An antibody Fv against phosphocarrier protein HPr

The starting design was an antibody Fv set against a helical face of phosphocarrier protein HPr from a Clostridiales bacterium. All structures and binding effects described here were computed, not measured.

Target sequence: MIKRKVTLGGTVPFTAQRAQQLVALANTFSANILLQDRRGSFNGKSLLGVLSLGKLTGLEVTLIAEGMDEEAAVDALTASLESENEPSLT

Starting design: VH: EVQLVQSGAEVKKPGDSLKISCKGSGYDFTLYWIGWVRQKPGKGLEWMGIILPKADFKRYSPSSLGQVSISVDKSISTAYLQWSSLKASDTAMYYCARKRERTSEDTMDVALAYWGQGTLVTVSS VL: QSVLTQPPSVSAAPGQKVTISCSGSNSNIGSYDVSWYQQLPETAPKLLIYENNKRPSGIPDRFSGSKSGTSATLGITGLQTGDEADYYCGTRLRGTAINVFGTGTKVTVL

Backbone model:
Amino acid sequence: MIKRKVTLGGTVPFTAQRAQQLVALANTFSANILLQDRRGSFNGKSLLGVLSLGKLTGLEVTLIAEGMDEEAAVDALTASLESENEPSLT
Amino acid sequence: EVQLVQSGAEVKKPGDSLKISCKGSGYDFTLYWIGWVRQKPGKGLEWMGIILPKADFKRYSPSSLGQVSISVDKSISTAYLQWSSLKASDTAMYYCARKRERTSEDTMDVALAYWGQGTLVTVSS
Amino acid sequence: QSVLTQPPSVSAAPGQKVTISCSGSNSNIGSYDVSWYQQLPETAPKLLIYENNKRPSGIPDRFSGSKSGTSATLGITGLQTGDEADYYCGTRLRGTAINVFGTGTKVTVL
């Protein structure tokens, strides 16, 4: 299990598009993914869970991953949570 | 043991396409980032970008964004660096590299423990 | 915009100590662990220091690392002719999944 404090970057509350991209990324991993703030824990693989981050009063969340690919999951999701800027190149 | 084996040296002309490779062995290729590092003649190390094969998740440095493409073929544990149209300024040594194994639960370490042997790309008229 | 600044060169006689600085910012060294790499002439880089001050297996204890605030330092004691190489610091830039390297320092053994 890995816990990492992450400072949210980009626009808050999350746009629906950003939330969908984050959920899609999280679902590529087998690890369980939780996003935690002072009010509770949210499922990082659920659109509702991720959209709940947009209602946070702080800019920090705790990312929690547990599974065989937990390290890869934490690294990718940290990068995504800290920045909206993910240009797709062909 | 972890090994990264790169494709051989290339001599090209401006405007040519090129795809160089980095094959990883001795570990689960899908679970570790592969990064690409450029070193122009007589210059320092310059980070180009990184890919996590399992998620096809990529990030490029500002100088590489729009200039080169990073990809993987998971079925053969191979990462690629690709140009559609080479320039003389692309003459460099290119390394692939992989991060070291995690030693603690707070994993802020991104040190590159494993390096390919390098692929020299020479682009001249 | 992250730049990790190193002195271009340092030199000392065999047996002496050199230190190499790496100056960054809160978005890089201030946020992430620092690593150091040795590049011998015409070879691939080799990891010397990870997690600011830890040595991989096979790296002698005359190589040491430290970090304070937004700066890091590599120390080499008992300098040997085989230590003539380029040395790079490296870390991660906040908000990215990529590393950044320092400008590089050439160590010359007099």

Numbering runs sequentially along each chain; binder residues are marked VH or VL, and unmarked residues belong to the target. VH Trp33, Leu52, Ala55 and Phe57 covered a largely nonpolar patch around the target's Leu25, Phe29, Ala72, Ala76 and Ala79. Beside it, VH Lys54, Lys99 and Arg102 formed salt bridges along the target's acidic stretch of Asp69, Glu70, Glu71 and Asp75. VL Tyr32 and Gly95 hydrogen-bonded to the target's Glu82.

The first variant, VH Phe57→Gln, replaced a ring that lay against Leu25, Ala76 and Ala79. With this edit, the binder was predicted to bind far less avidly than its parent, the best design so far. The variant could not be placed reliably, but a polar amide was probably poor cover for that hydrophobic surface.

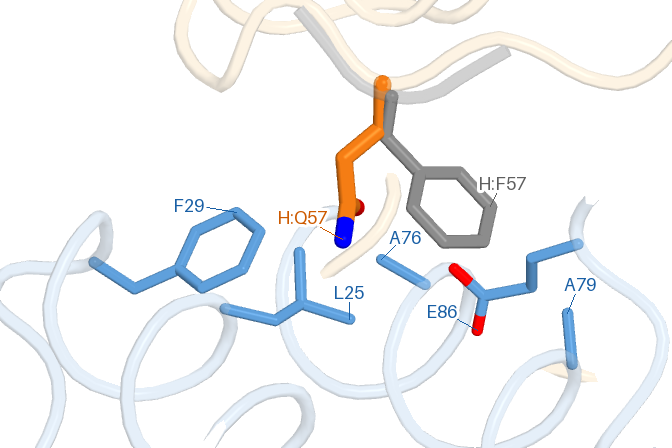
VH Phe57→Gln is laid onto the parent's pose, with the old side chain gray, the new one orange, and target Leu25, Phe29, Ala76, Ala79 and Glu86 blue. Throughout, dashed lines are the polar contacts of just the one model drawn; the text counts only contacts that most of the models share.

VH Thr107→Ser removed a methyl group from a residue that grazed Arg4. The modelled association seemed to hold. Serine grazed Arg4 too, suggesting that the methyl contributed little.

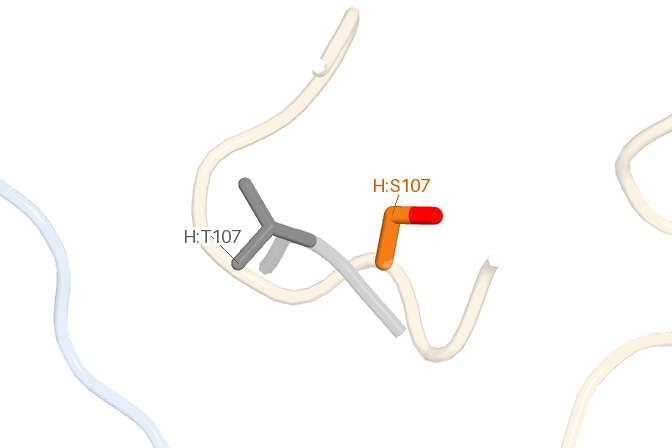
VH Thr107→Ser is shown with the parent laid onto the variant's pose.

VH Leu52→Asn/VH Glu105→Asp changed a leucine resting on Phe29 and Ala72 and a glutamate skimming Met1, Ile2 and Lys3. Predicted binding suffered. VH Asp105 made a backbone-to-backbone hydrogen bond with Lys3, but VH Asn52 scarcely reached the nonpolar patch. The pair alone could not show which edit was responsible.

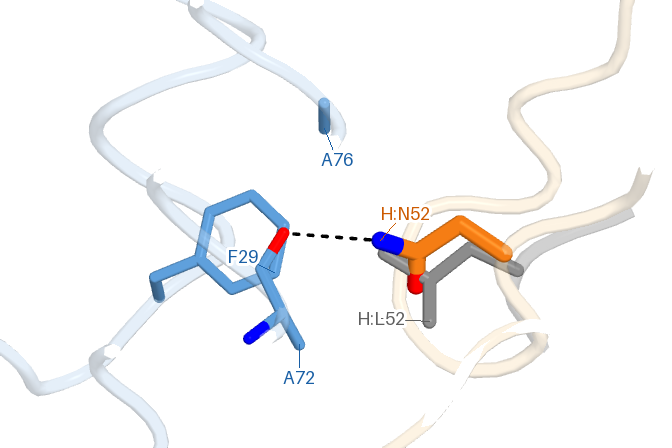
VH Leu52→Asn appears with target Phe29, Ala72 and Ala76.

VH Leu52→Asn was then tried alone, over the same Phe29 and Ala72. Put simply, it made the binder stick less tightly in the model. Asparagine still met Phe29 but no longer rested on Ala72, so this spot probably preferred a hydrophobic side chain.

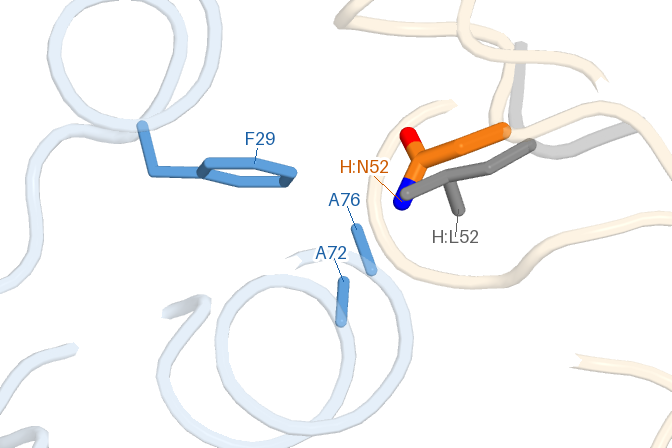
The single edit VH Leu52→Asn is drawn beside target Phe29, Ala72 and Ala76.

VL Gly95→Leu added a side chain where the backbone had hydrogen-bonded to Glu82. The prediction was no gain, no loss. Leucine lay against Glu84 and bonded to it backbone to backbone, apparently trading one contact for others of similar worth.

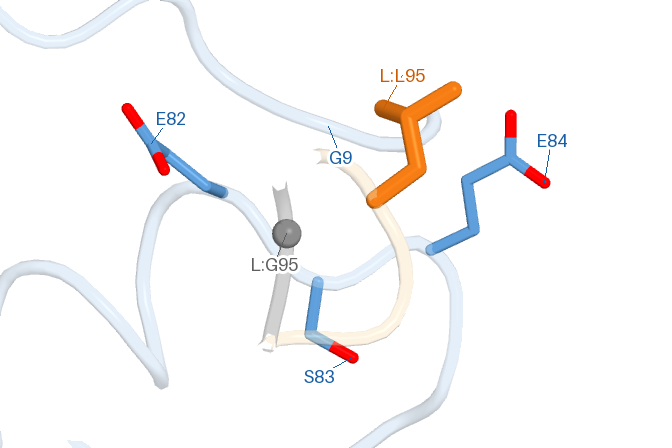
VL Gly95→Leu appears with target Gly9, Glu82, Ser83 and Glu84.

VH Leu31→Asp/VL Arg92→Phe replaced a leucine against Asp69 and an arginine just within reach of Asp75. With these edits, the binder was expected to bind far less avidly. No dependable pose emerged. Both edits made the binder more negative opposite an acidic surface, a plausible cause that could not be assigned to either alone.

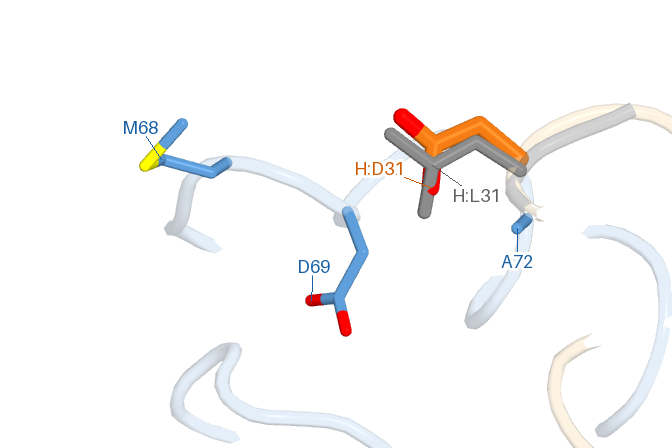
VH Leu31→Asp is shown near target Met68, Asp69 and Ala72.

VH Glu105→Thr/VL Thr96→Ala altered two marginal contacts, the first with Met1, Ile2 and Lys3, the second with Ala79. The computed association seemed to improve, and this variant became the parent. VH Thr105 remained marginal, while VL Ala96 settled against Pro87. Elsewhere, VH Met108 reached Thr78 and VL Arg92 formed a salt bridge with Glu82. The added contacts or the removal of a negative charge may have helped, but neither edit was isolated.

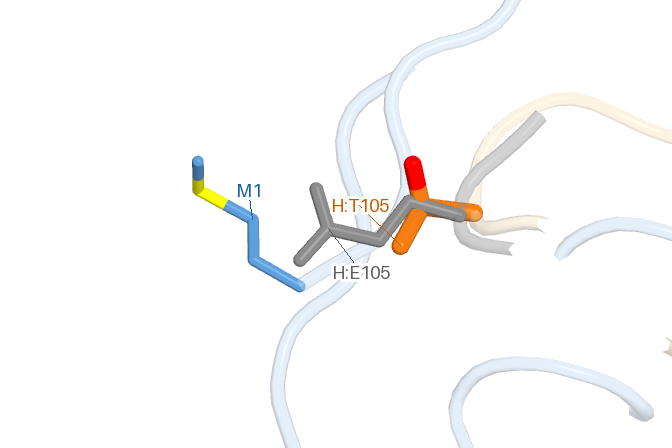
VH Glu105→Thr is drawn beside target Met1.

VH Leu52→Phe enlarged the residue over Phe29 and Ala72. Predicted binding was essentially unaffected. The ring lay on Asp75, Ala76 and Ala79 instead, while VH Trp33 lost Ala76 and VH Phe57 lost Ala79. It seemed mostly to take over surface its neighbours had already covered.

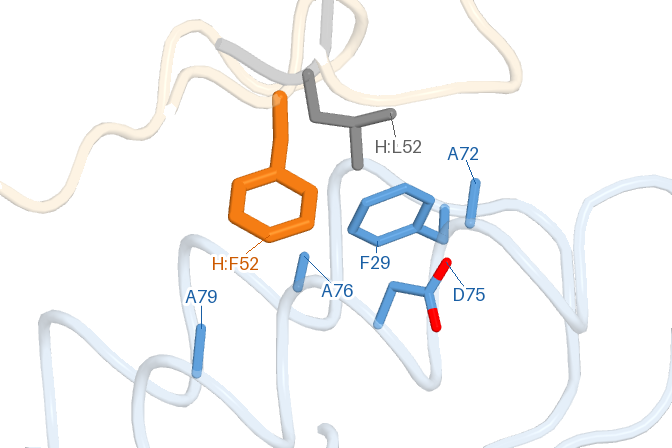
VH Leu52→Phe appears with target Phe29, Ala72, Asp75, Ala76 and Ala79.

VH Lys54→His replaced a lysine that leaned on Asp69 and formed a salt bridge with it. The edit made the modelled binder stick less tightly. Histidine met Phe29 instead, and new contacts arose elsewhere with Pro87 and Thr90. These apparently did not repay the lost charge pair, which a shorter, mostly neutral side chain would struggle to keep.

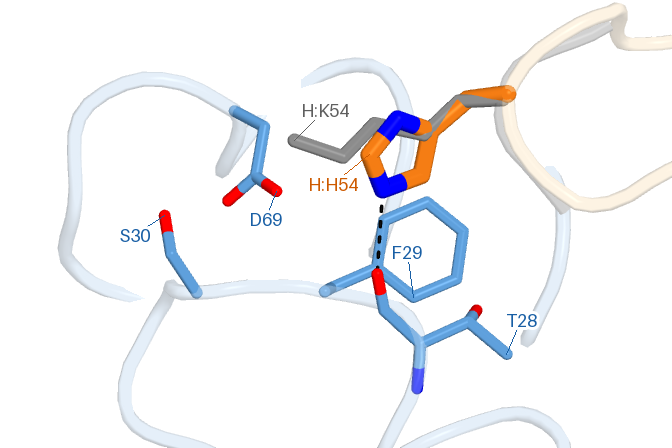
VH Lys54→His is shown among target Thr28, Phe29, Ser30 and Asp69.

VL Ile98→Val shortened a residue with no lasting hold on the target. This variant was a keeper, predicted to bind better, and became the parent. Valine made no consistent contact either, so the contacts did not explain the gain.

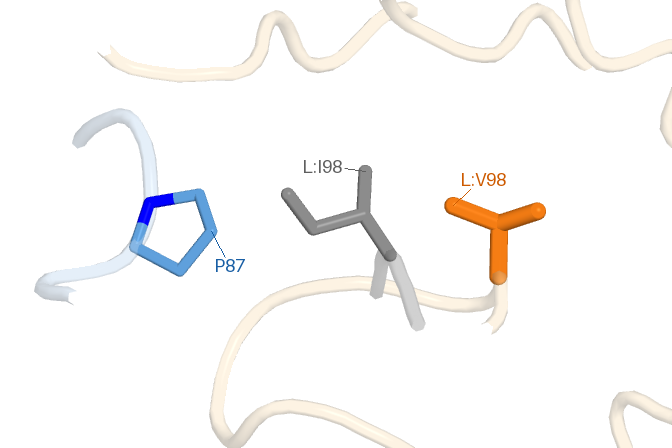
VL Ile98→Val is drawn with target Pro87.

VH Tyr32→Arg put a positive charge at a position that had not steadily engaged the target. The prediction was that this binder would bind less avidly. Arginine formed a salt bridge with Glu71, but VH Tyr60 and VH Leu65 came off Glu86, and VL Arg94 off Glu82. Glu71 already paired with VH Lys99 and VH Arg102, so another partner may have offered little against those losses.

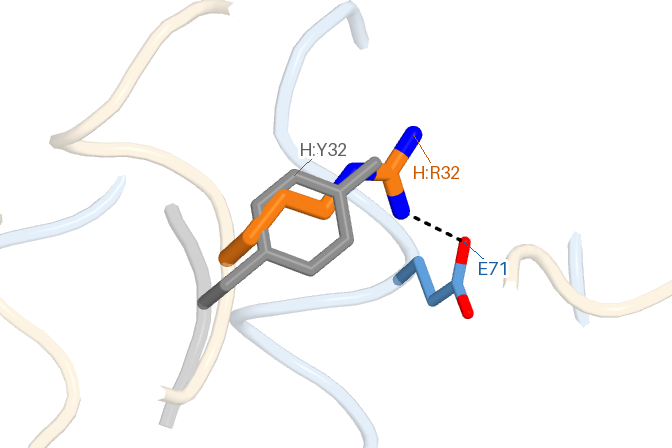
VH Tyr32→Arg appears beside target Glu71.

VL Arg94→Leu replaced an arginine that hydrogen-bonded to the Thr7 backbone and lay along Thr7 and Glu82. The modelled association seemed to deteriorate. Leucine only brushed Glu82, and VH Arg102 lost its salt bridge to Glu71. The site probably needed arginine's reach and hydrogen-bond donors.

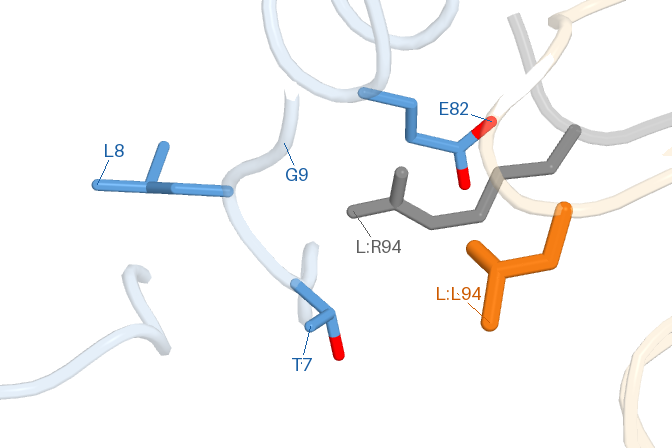
VL Arg94→Leu is shown with target Thr7, Leu8, Gly9 and Glu82.

VH Ser104→Gln/VH Thr105→Lys changed a serine without a stable contact and the threonine skimming Met1, Ile2 and Lys3. As for predicted binding, it was about the same. VH Gln104 found no regular partner, while VH Lys105 lay against Ile2 and formed a salt bridge with Glu70. That pairing may only have repaid the cost of shedding water.

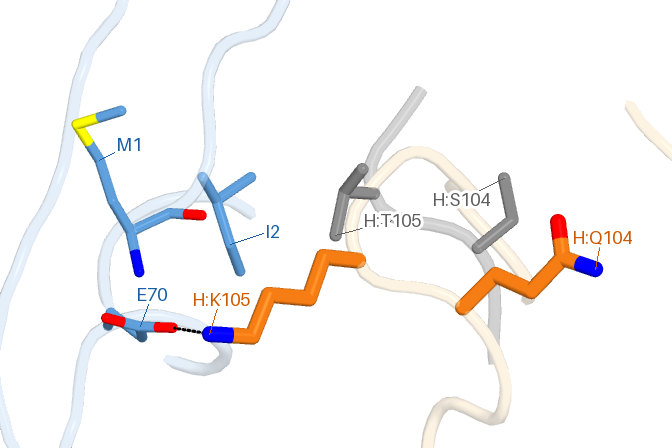
VH Ser104→Gln/VH Thr105→Lys appears with target Met1, Ile2 and Glu70.

VL Arg92→Glu reversed a charge that paired with Glu82 but sat close to the similarly charged Arg4. In the model, this made the binder stick far less tightly. Glutamate held no persistent contact, the pose shifted, and VH Phe57 lost Ser80 while VH Arg59 lost Ser83 and Glu86. Complementing Glu82 seemed to matter more than relieving repulsion from Arg4.

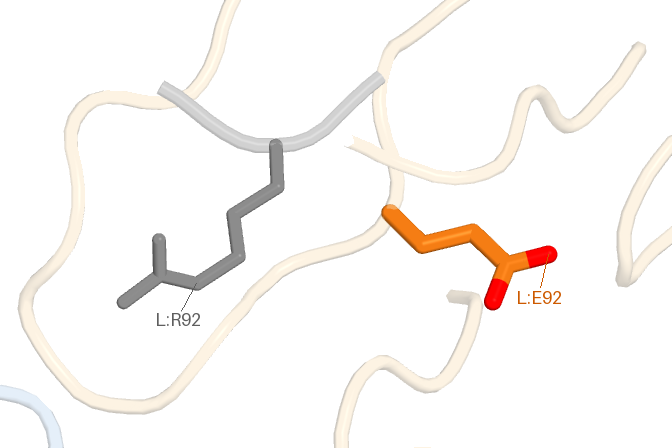
VL Arg92→Glu is shown with the parent laid onto the variant's pose.

VH Tyr32→Arg/VH Thr105→Lys replaced the unengaged tyrosine and the threonine near the target's first three residues. This variant was one to drop, with weaker predicted binding. The salt bridges to Glu71 and Glu70 reappeared, but contacts with Thr78, Ser83 and Glu86 were lost. VH Arg32 was the likelier cause, having been unfavorable alone.

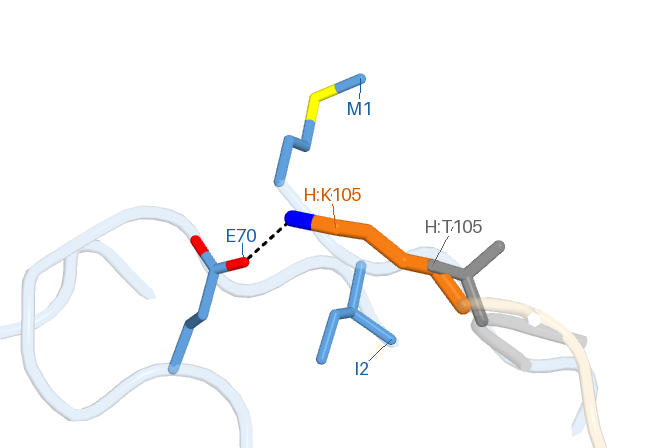
VH Thr105→Lys is drawn near target Met1, Ile2 and Glu70.

VH Thr107→Ser/VL Arg94→Lys changed a threonine that by now had no steady partner and the arginine on Thr7 and Glu82. With this pair, the binder was expected to bind less avidly. VH Ser107 gained a backbone hydrogen bond to Arg4, but VL Lys94 kept neither of arginine's contacts, and VL Ala96 left Pro87. Since the serine edit had been neutral in an earlier parent, losing the guanidinium group was the more probable cause.

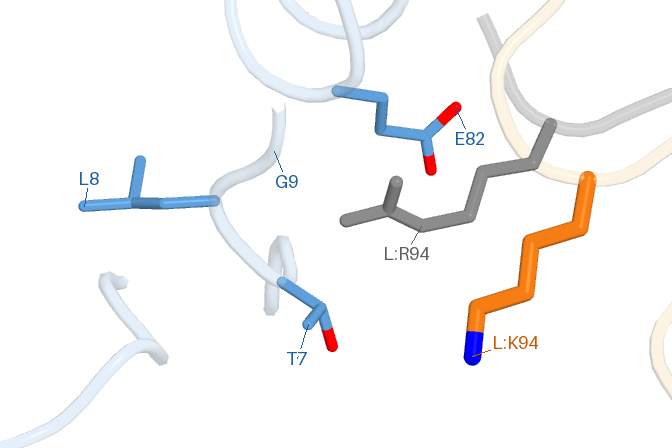
VL Arg94→Lys appears with target Thr7, Leu8, Gly9 and Glu82.

VH Tyr32→Arg/VH Lys58→Ile replaced the same tyrosine and a lysine that brushed Glu86. The computed association seemed to deteriorate sharply. VH Arg32 again paired with Glu71, VH Ile58 only grazed Glu86 and Leu89, and contacts elsewhere with Thr28, Ser83 and Glu86 disappeared. The fall exceeded that with the arginine alone, suggesting an added cost from isoleucine in this combination.

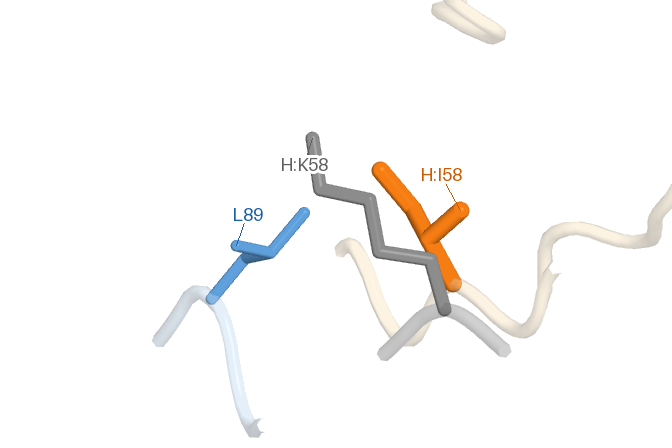
VH Lys58→Ile is shown beside target Leu89.

VH Arg102→Gln neutralized a residue that formed salt bridges with Glu71 and Asp75, and also held Glu71 through packing and a backbone hydrogen bond. Here, predicted binding suffered. Glutamine kept the packing and hydrogen bond but neither salt bridge, pointing to the charge as what mattered.

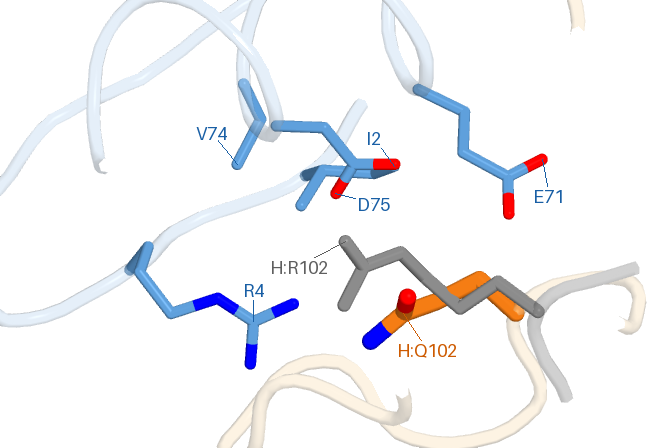
VH Arg102→Gln appears among target Ile2, Arg4, Glu71, Val74 and Asp75.

The best design overall carried VH Glu105→Thr/VL Thr96→Ala/VL Ile98→Val. It was predicted to bind far better than the start, though its interface was modelled with only moderate confidence.

Final design: VH: EVQLVQSGAEVKKPGDSLKISCKGSGYDFTLYWIGWVRQKPGKGLEWMGIILPKADFKRYSPSSLGQVSISVDKSISTAYLQWSSLKASDTAMYYCARKRERTSTDTMDVALAYWGQGTLVTVSS VL: QSVLTQPPSVSAAPGQKVTISCSGSNSNIGSYDVSWYQQLPETAPKLLIYENNKRPSGIPDRFSGSKSGTSATLGITGLQTGDEADYYCGTRLRGAAVNVFGTGTKVTVL

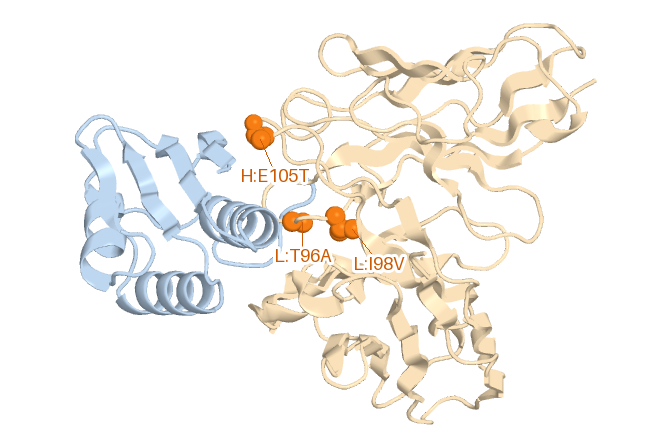
The final complex is shown with the target pale blue, the binder pale orange, and side chains that differ from the start as orange spheres.

The predictions favored hydrophobic cover for the target's nonpolar patch: phenylalanine at VH 57 and leucine or phenylalanine at VH 52, alongside the untested VH Trp33. Around that patch they favored positive side chains with specific acidic partners, namely VH Lys54 for Asp69, VH Arg102 for Glu71 and Asp75, and VL Arg92 for Glu82. At VL 94, near Thr7, arginine appeared preferable to leucine or lysine. The gains came from modest edits at the margins: threonine at VH 105 together with alanine at VL 96, and valine at VL 98.

The predictions argued against polar amides on the nonpolar patch, removing or reversing the established positive charges, and arginine at VH 32. An extra salt bridge was not in itself enough to improve predicted binding, and new contacts often came with losses elsewhere in the interface.